# Antibody variants against the phosphatase NudJ

The target is the phosphatase NudJ from Pseudomonadota: MKEPALPRLGAIAVVLHQGKVLLVRRKNPPDAGLWGFPGGHVDAGETALAAAARELAEETGVIARPVRYLTNLDIILHDAAGALQFHFLLAVVLCDYVSGTPVAADDVTDAGWIAVADVRTLPSSADVDRIIALAYSTTPTIGPI

The starting antibody Fv, numbered sequentially along each chain, is: VH: QVQLQESGPGLVKPSETLSLTCTVSGFSISDSDPHWVRQAPGKGLEWLGVILSSGHTEYNTPFTSRLTISVDTSKNQFSLKLSSVTAADTAVYYCARLYGPNNIHWGQGTLVTVSS VL: EIVLTQSPDFQSVTPKEKVTITCRASQSVGEKLHWYQQKPDQSPKLLIKHASELVSGIPSRFSGSGSGTDFTLTINSLEAEDAATYYCQQFFLLPLTFGQGTKLEIK

Modelled complex:
């Protein structure tokens, strides 16, 4: 008897630096071999902004400052029998690069700065490309308010 | 001038291990994801597996128990071993790069026949 | 696993005609799809990368379109040398998969 998957909170870090984006390659199913944003679970008592920066550092060694939320993703996956296997609400957090050179650690097999123009040539979800486009299009307005 | 070239025995007996090597030039094997693909005579293309630059391997489901892909970075080579072969494993075997910026390349292919 | 279904399986065509081959994916692959041409006893030859980018050196009569689940390879004025088998390939998820192939023959 399978237990139903409960909804979980997650956060991913979007770091754009010098025309490149920081991506990691996943080790484990369901996305083994796919490029995606660093991230993971939001711990009890932790903001999603803090979780994005923490997971980024754990998975890559890169230090970045969380700036703001870009969007949220509903990640809902079912198995072949129709049972719910995976359910996340992911906070997508824009981060400013501070320091460090990416080195894969924890549950990722690769980490690196990928030229934004090259992301489309790699195995990655459409969400990656769309989120990068969103980050470029939603530059905060520095206004008189 | 990227090149991939398969080499190995063209004839393998049933129940033995099929072993092939792909020698690459024009790029470093450590900077790419090399793949193996095969094509049975008169049939379509069948993806066998990949070894990622990290050393992690992914194999197509029917081959998980019989297939090993490995790399020798010092020789700029990667290899395939398929154990317990039958006549159904007769095919042209290709090494290839199948994604990445300007990284789509195929070897010329090598026919391996499984026969007594 | 992402299944790619091509249509048609086979087509006998007259030179100078427009030929359309489709590839349907069982789930969205974005634009992460390639088209190959394969002649007997040869390796697959890349024609179109990333759904619609014509590869350098490939004749301009070839074009690709589509995204998500529905993709099309078009040959606008077929030439005799285009008799071959054509495959689509997705690179969105592992395992990588190929369509079953479309064989074109010249009448």
């Amino acid at each position: 008897m399978k237990e139903p998957a409960l909804p979980r909170l997650g956060a991913i870090a979007v770091v754009l630096h010098q025309g490149k984006v920081l991506l990691v390659r996943r080790k484990n199913p369901p996305d083994a071999g796919l490029w995606g944003f660093p991230g993971g679970h939001v711990d009890a008592g932790e903001t999603a902004l803090a979780a994005a920066a923490r997971e980024l550092a754990e998975e890559t060694g890169v230090i970045a400052r969380p700036v703001r939320y870009l969007t949220n993703l509903d990640i809902i996956l079912h198995d072949a029998a129709g049972a719910l296997q995976f359910h996340f609400l992911l906070a997508v957090v824009l981060c400013d690069y501070v320091s460090g050179t990416p080195v894969a650690a924890d549950d990722v097999t690769d980490a690196g700065w990928i030229a934004v123009a090259d992301v489309r040539t790699l195995p990655s979800s459409a969400d990656v490309d769309r989120i990068i486009a969103l980050a470029y299009s939603t530059t905060p307005t520095i206004g008189p308010i | 001038q990227v090149q991939l070239q398969e080499s190995g025995p063209g004839l393998v007996k049933p129940s033995e291990t099929l072993s092939l090597t792909c020698t690459v030039s024009g790029f470093s094997i450590s900077d790419s994801d090399p793949h193996w693909v095969r094509q049975a005579p008169g049939k379509g293309l069948e993806w066998l597996g990949v070894i990622l630059s990290s050393g992690h391997t992914e194999y197509n489901t029917p081959f998980t128990s019989r297939l090993t892909i490995s790399v020798d970075t010092s020789k700029n080579q990667f290899s395939l071993k398929l154990s317990s072969v039958t006549a159904a494993d007769t095919a042209v075997y290709y090494c290839a790069r199948l994604y990445g910026p300007n990284n789509i390349h195929w070897g010329q292919g090598t026919l391996v026949t499984v026969s007594s | 696993e992402i299944v790619l279904t091509q249509s048609p399986d086979f087509q006998s065509v007259t030179p100078k005609e427009k030929v359309t081959i489709t590839c349907r994916a069982s789930q969205s692959v974005g634009e992460k799809l390639h088209w190959y041409q394969q002649k007997p006893d040869q390796s697959p030859k890349l024609l179109i990368k990333h759904a619609s980018e014509l590869v350098s050196g490939i004749p301009s009569r070839f074009s690709g379109s589509g995204s998500g689940t529905d993709f099309t390879l078009t040959i606008n004025s077929l030439e005799a040398e285009d008799a071959a088998t054509y495959y689509c390939q997705q690179f969105f998820l592992l395992p990588l998969t190929f369509g079953q192939g479309t064989k074109l023959e010249i009448k």

Every structure and binding effect described here is a computed prediction, and nothing has been measured.

1. What happens with arginine in place of light Lys32 and methionine in place of light Phe91? The lysine forms a salt bridge with target Asp129 and hydrogen-bonds to target Ser124 and nearby backbone, while the phenylalanine rests against target Thr121 and Leu122. This design is predicted to bind far more weakly than the start. No reliable pose emerges, so contacts cannot show which mutation matters.

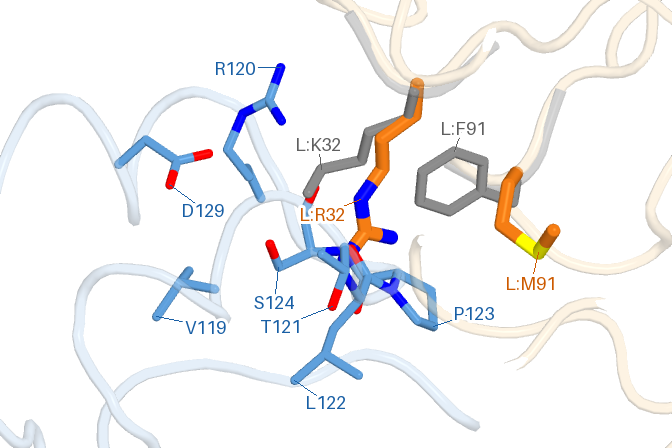
Arginine at light 32 and methionine at light 91, overlaid on the earlier pose near target Thr121 and Asp129, with old side chains gray, new ones orange and target residues blue. Here and below, any dashes link polar atoms that lie close in one sampled model; the text counts only contacts that most of the models share.

2. How about tyrosine in place of that same light Lys32, with leucine in place of light Phe92, which lies against target Ser124 and Ser125? The modelled interaction gets much weaker, and the antibody's placement is uncertain. Tyrosine has no positive charge to offer target Asp129, which may contribute.

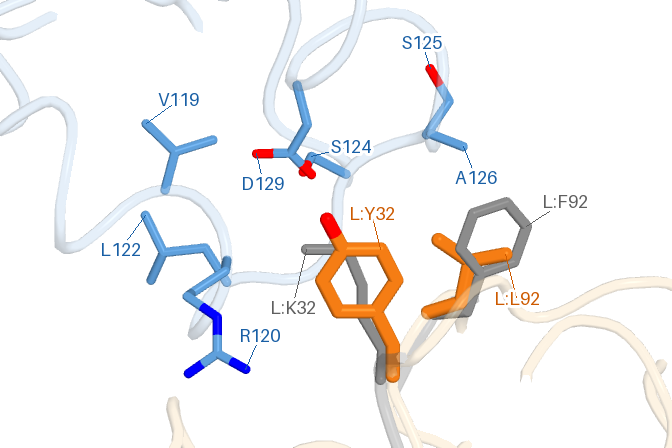
Tyrosine at light 32 and leucine at light 92, overlaid on the earlier pose near target Ser124, Ser125 and Asp129.

3. What does leucine do in place of heavy Gly100, whose backbone hydrogen-bonds to that of target Thr121? Predicted binding is far weaker, with no dependable pose. Such a close backbone approach may leave little room for a side chain.

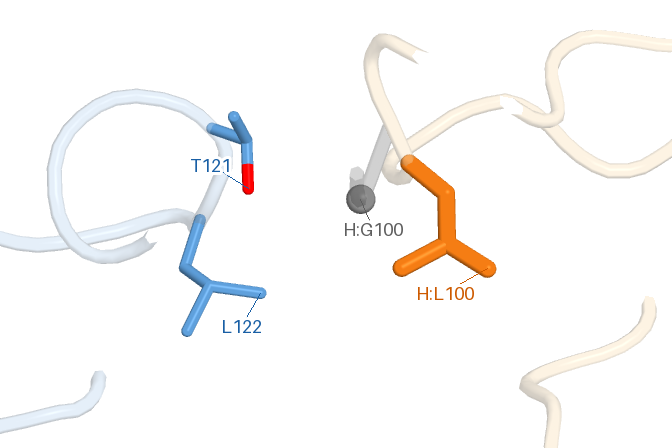
Leucine at heavy 100, overlaid on the earlier pose beside target Thr121 and Leu122.

4. What comes of tyrosine in place of light Leu94, which grazes target Ala32 and Gly33? The antibody is predicted to bind more tightly and becomes the working design. Tyrosine lies against target Gly33 and Leu34 and hydrogen-bonds to target Arg25. Its broad ring probably covers this patch better, outweighing the loss of heavy-chain hydrogen bonds to target Arg25 and Asp110.

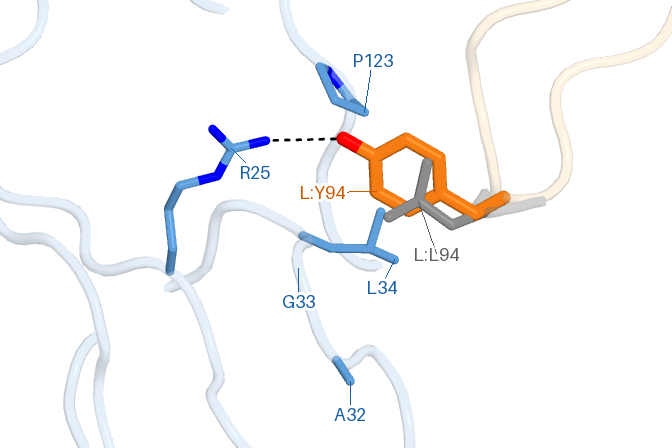
Tyrosine at light 94, with target Arg25, Gly33 and Leu34.

5. What about phenylalanine in place of heavy Asp33 and glycine in place of heavy Leu52? Both original residues meet target Arg25, the first through a salt bridge and the second through packing. The modelled interaction gets far weaker than in the working design. No pose is trustworthy, but removing both charge and packing from around the arginine is a plausible cause.

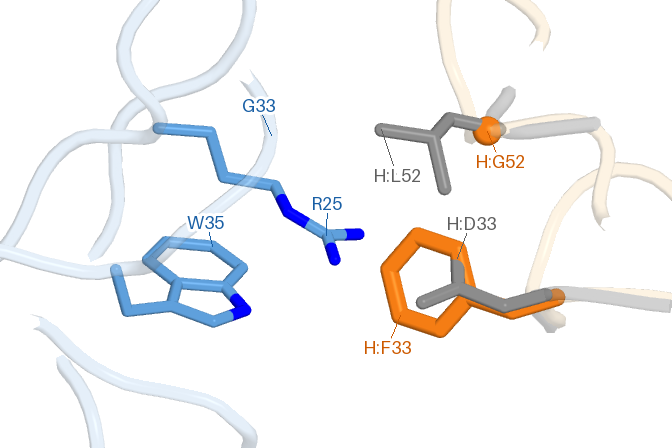
Phenylalanine at heavy 33 and glycine at heavy 52, overlaid on the earlier pose near target Arg25, Gly33 and Trp35.

6. How does the antibody fare with asparagine in place of heavy Ser53, which skims target Asp110, and methionine in place of light Tyr94, the ring on target Gly33 and Leu34? It is predicted to bind more weakly. Asparagine gains a hydrogen bond to target Asp110, but methionine only brushes target Arg25 and Ala32. Losing the ring probably costs more than the new bond returns.

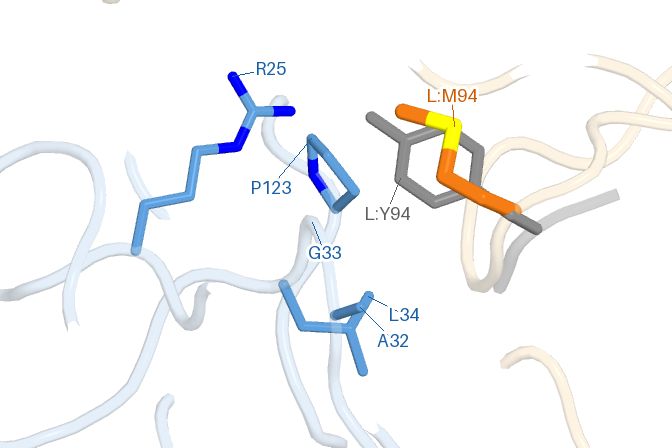
Methionine at light 94, with target Arg25, Ala32 and Leu34.

7. What is the effect of leucine in place of light Phe91, which contacts target Thr121 and Leu122? This mutation alone makes the modelled interaction much weaker. There is no reliable pose to inspect, but leucine is also hydrophobic, so the ring's size or shape seems to matter.

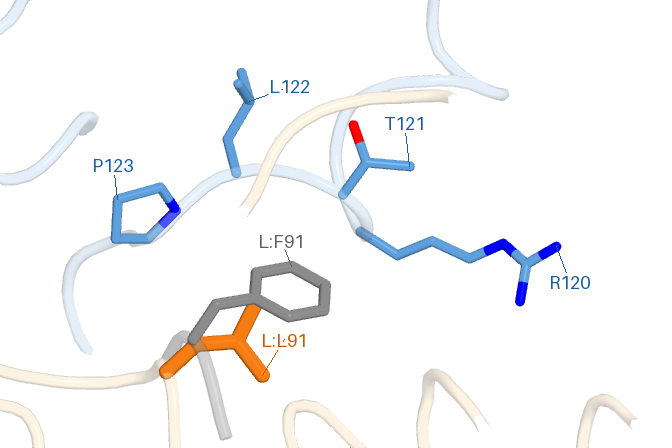
Leucine at light 91, with target Thr121 and Leu122.

8. What follows from histidine in place of heavy Leu52, which leans on target Arg25, and lysine in place of heavy Ser53, just touching target Asp110? The modelled interaction gets stronger, and both mutations join the working design. Histidine contacts target Gly33 as well as Arg25, while lysine forms a salt bridge with target Asp110. Wider packing and charge pairing could each contribute.

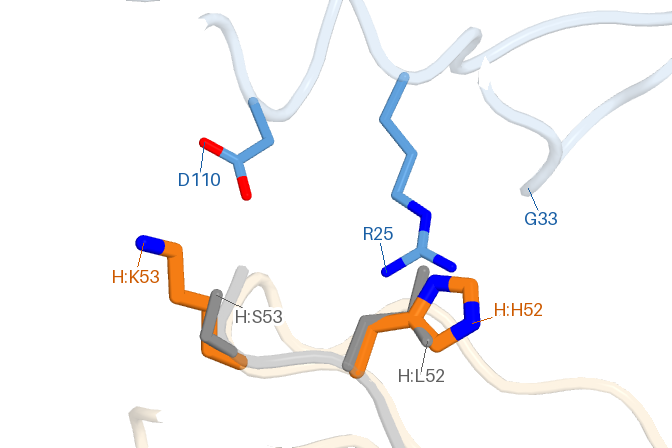
Histidine at heavy 52 and lysine at heavy 53, with target Arg25, Gly33 and Asp110.

9. And asparagine in place of heavy Asp33, the partner of target Arg25, with tyrosine in place of light Phe92, now against target Ala126? This design is predicted to bind far more weakly and has no settled pose. Asparagine keeps the aspartate's shape but removes its charge, a likely cost, though tyrosine's added hydroxyl could also interfere.

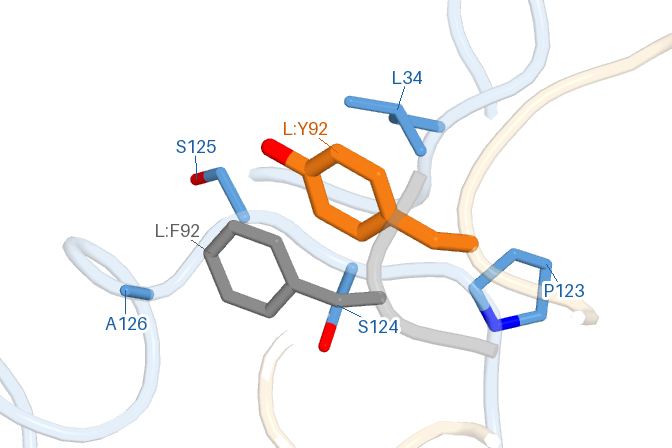
Tyrosine at light 92, with target Ser124, Ser125 and Ala126.

10. What happens with tyrosine in place of heavy His52, which touches target Arg25 and Gly33, and histidine in place of heavy Pro101, which touches target Asp118? Predicted binding weakens greatly, and the antibody cannot be placed with confidence. The larger side chains may crowd the interface, or the loop may depend on proline's rigidity.

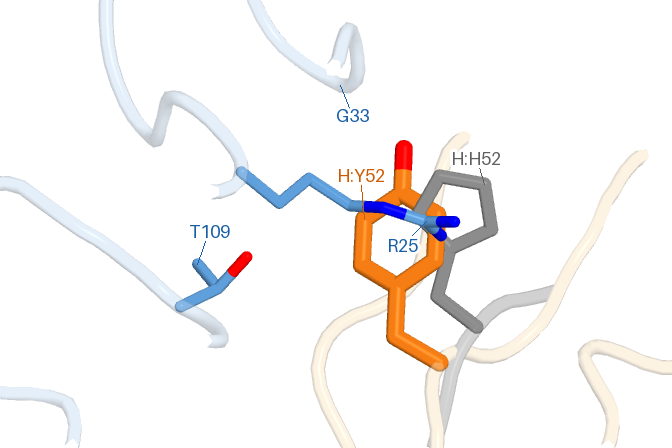
Tyrosine at heavy 52, with target Arg25, Gly33 and Thr109.

11. What about phenylalanine in place of both heavy His52 and light Tyr94, which between them cover target Arg25, Gly33 and Leu34? The modelled interaction is about the same, so the working design stays. Both rings keep the existing packing, and light Phe94 also reaches target Pro123. The original rings' polar groups therefore look dispensable.

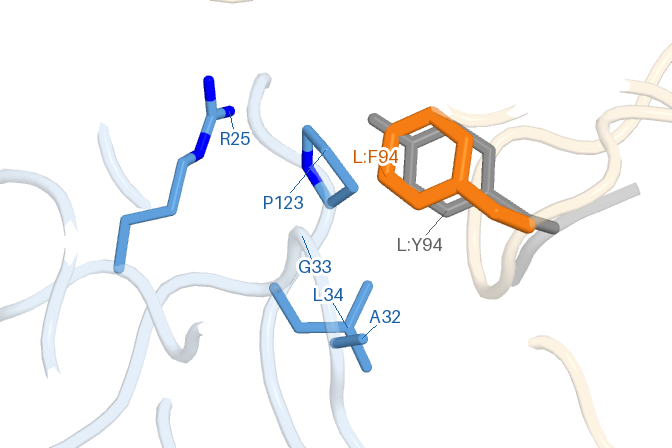
Phenylalanine at light 94, with target Gly33, Leu34 and Pro123.

12. How does glutamine fare in place of both light Glu31, now in faint contact with target Arg120, and light Tyr94, against target Gly33 and Leu34? The design is predicted to bind more weakly. Light Gln31 makes no lasting contact, and light Gln94 only grazes the target. As with methionine, the missing ring is a likely explanation.

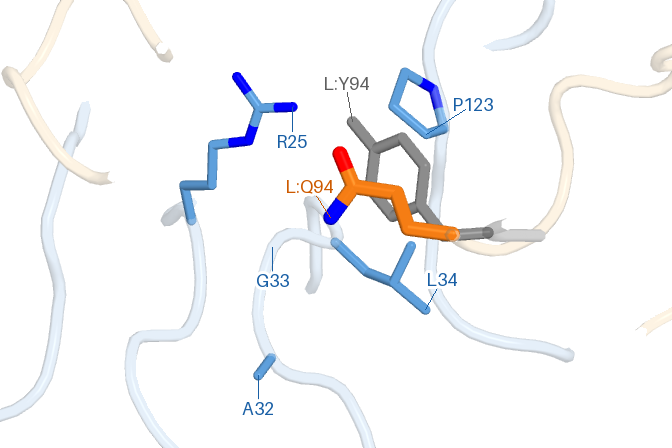
Glutamine at light 94, with target Arg25, Ala32 and Gly33.

13. What does tyrosine in place of light Lys32 do alone? Here the lysine lies against target Arg120, hydrogen-bonds to target Ser124 and the Leu122 backbone, and pairs with target Asp129. The modelled interaction gets far weaker, with no reliable pose. A bulky neutral ring probably cannot reproduce that polar network.

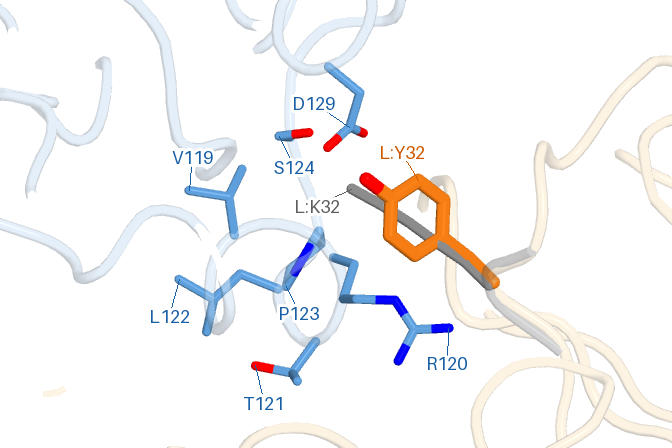
Tyrosine at light 32, overlaid on the earlier pose near target Leu122, Ser124 and Asp129.

14. What if tyrosine in place of light Lys32 comes with lysine in place of heavy His56, which sits against target Ala32 and Gly33? Predicted binding is again far weaker than in the working design, and the pose is uncertain. The light-chain mutation could account for this by itself, so little can be said about heavy Lys56.

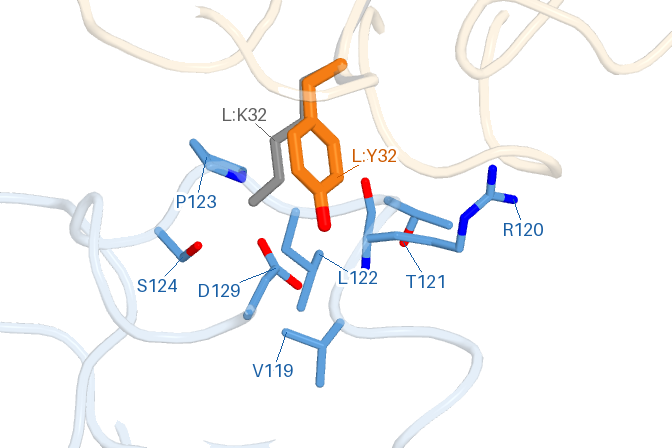
Tyrosine at light 32, overlaid on the earlier pose near target Arg120, Ser124 and Asp129.

15. What results from phenylalanine in place of both light Tyr94, on target Gly33 and Leu34, and light Leu96, which has no persistent target contact? The antibody is predicted to bind much more weakly. Light Phe94 keeps its packing and light Phe96 meets target Pro123, so the contacts do not explain the drop. Since design 11 tolerates light Phe94, crowding at light 96 is one possibility.

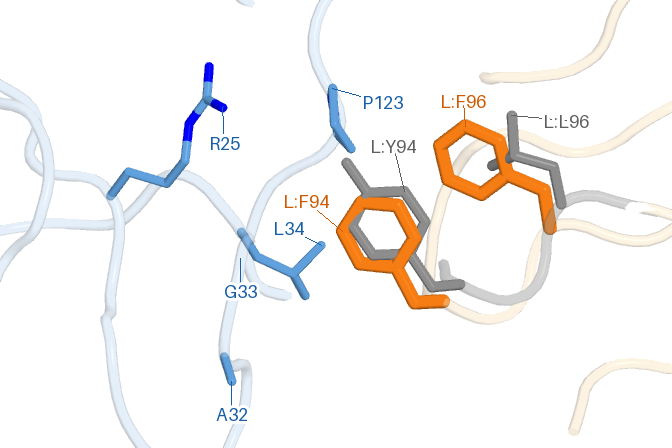
Phenylalanines at light 94 and 96, with target Gly33, Leu34 and Pro123.

16. How about valine in place of heavy His52, on target Arg25 and Gly33, with alanine in place of heavy Pro101, on target Asp118? The modelled interaction gets much weaker. Valine retains only target Arg25, alanine just brushes target Asp118 and Thr121, and heavy Lys53 loses its salt bridge. The smaller side chains probably leave the interface underfilled.

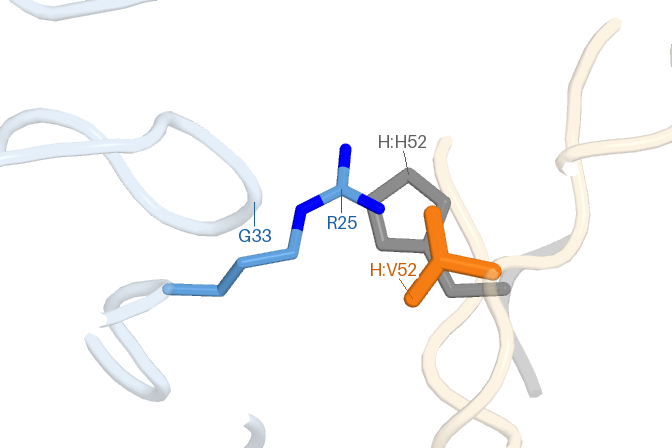
Valine at heavy 52, with target Arg25 and Gly33.

17. What comes of leucine in place of light Gly30, which has no consistent target contact, and lysine in place of light Leu93, which skims target Leu34? This design is predicted to bind more tightly and becomes the working design. Lysine forms a salt bridge with target Asp31, leucine grazes target Asp129, and light His50 regains a hydrogen bond to target Arg120. The new charge pair may help, though neither mutation is tested alone.

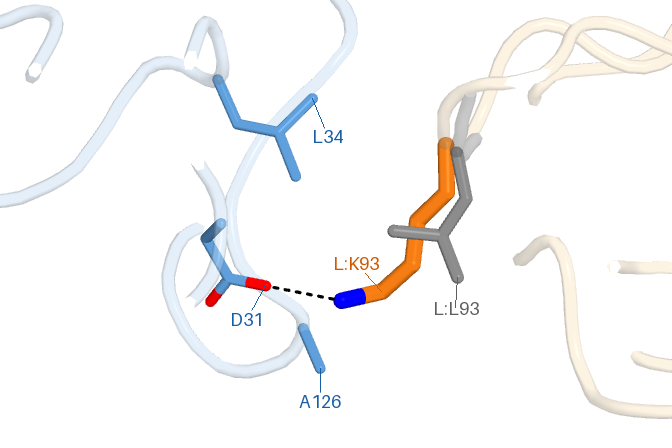
Lysine at light 93, with target Asp31, Leu34 and Ala126.

Design 17 is the best overall and is predicted to bind far more tightly than the start. It carries heavy His52 and Lys53 with light Leu30, Lys93 and Tyr94.

Its sequence is: VH: QVQLQESGPGLVKPSETLSLTCTVSGFSISDSDPHWVRQAPGKGLEWLGVIHKSGHTEYNTPFTSRLTISVDTSKNQFSLKLSSVTAADTAVYYCARLYGPNNIHWGQGTLVTVSS VL: EIVLTQSPDFQSVTPKEKVTITCRASQSVLEKLHWYQQKPDQSPKLLIKHASELVSGIPSRFSGSGSGTDFTLTINSLEAEDAATYYCQQFFKYPLTFGQGTKLEIK

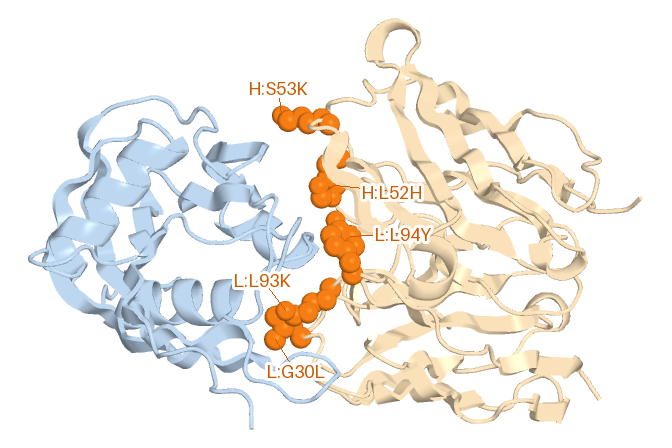
The whole final complex, with the target pale blue, the antibody pale orange and side chains that differ from the start as orange spheres.

Against NudJ, the predictions favor matched charges: lysines at light 32, light 93 and heavy 53 for target Asp129, Asp31 and Asp110, respectively, and aspartate at heavy 33 for target Arg25. They also favor rings for packing: phenylalanine at light 91 against target Thr121 and Leu122, tyrosine or phenylalanine at light 94 over target Gly33 and Leu34, and histidine or phenylalanine at heavy 52 beside target Arg25. Heavy 100 is best left as glycine.

The clearest things to avoid, each tested alone, are tyrosine at light 32 and leucine at light 91 or heavy 100. Paired mutations argue less directly against replacing heavy Asp33 or Pro101, removing the ring at light 94, or enlarging light Leu96.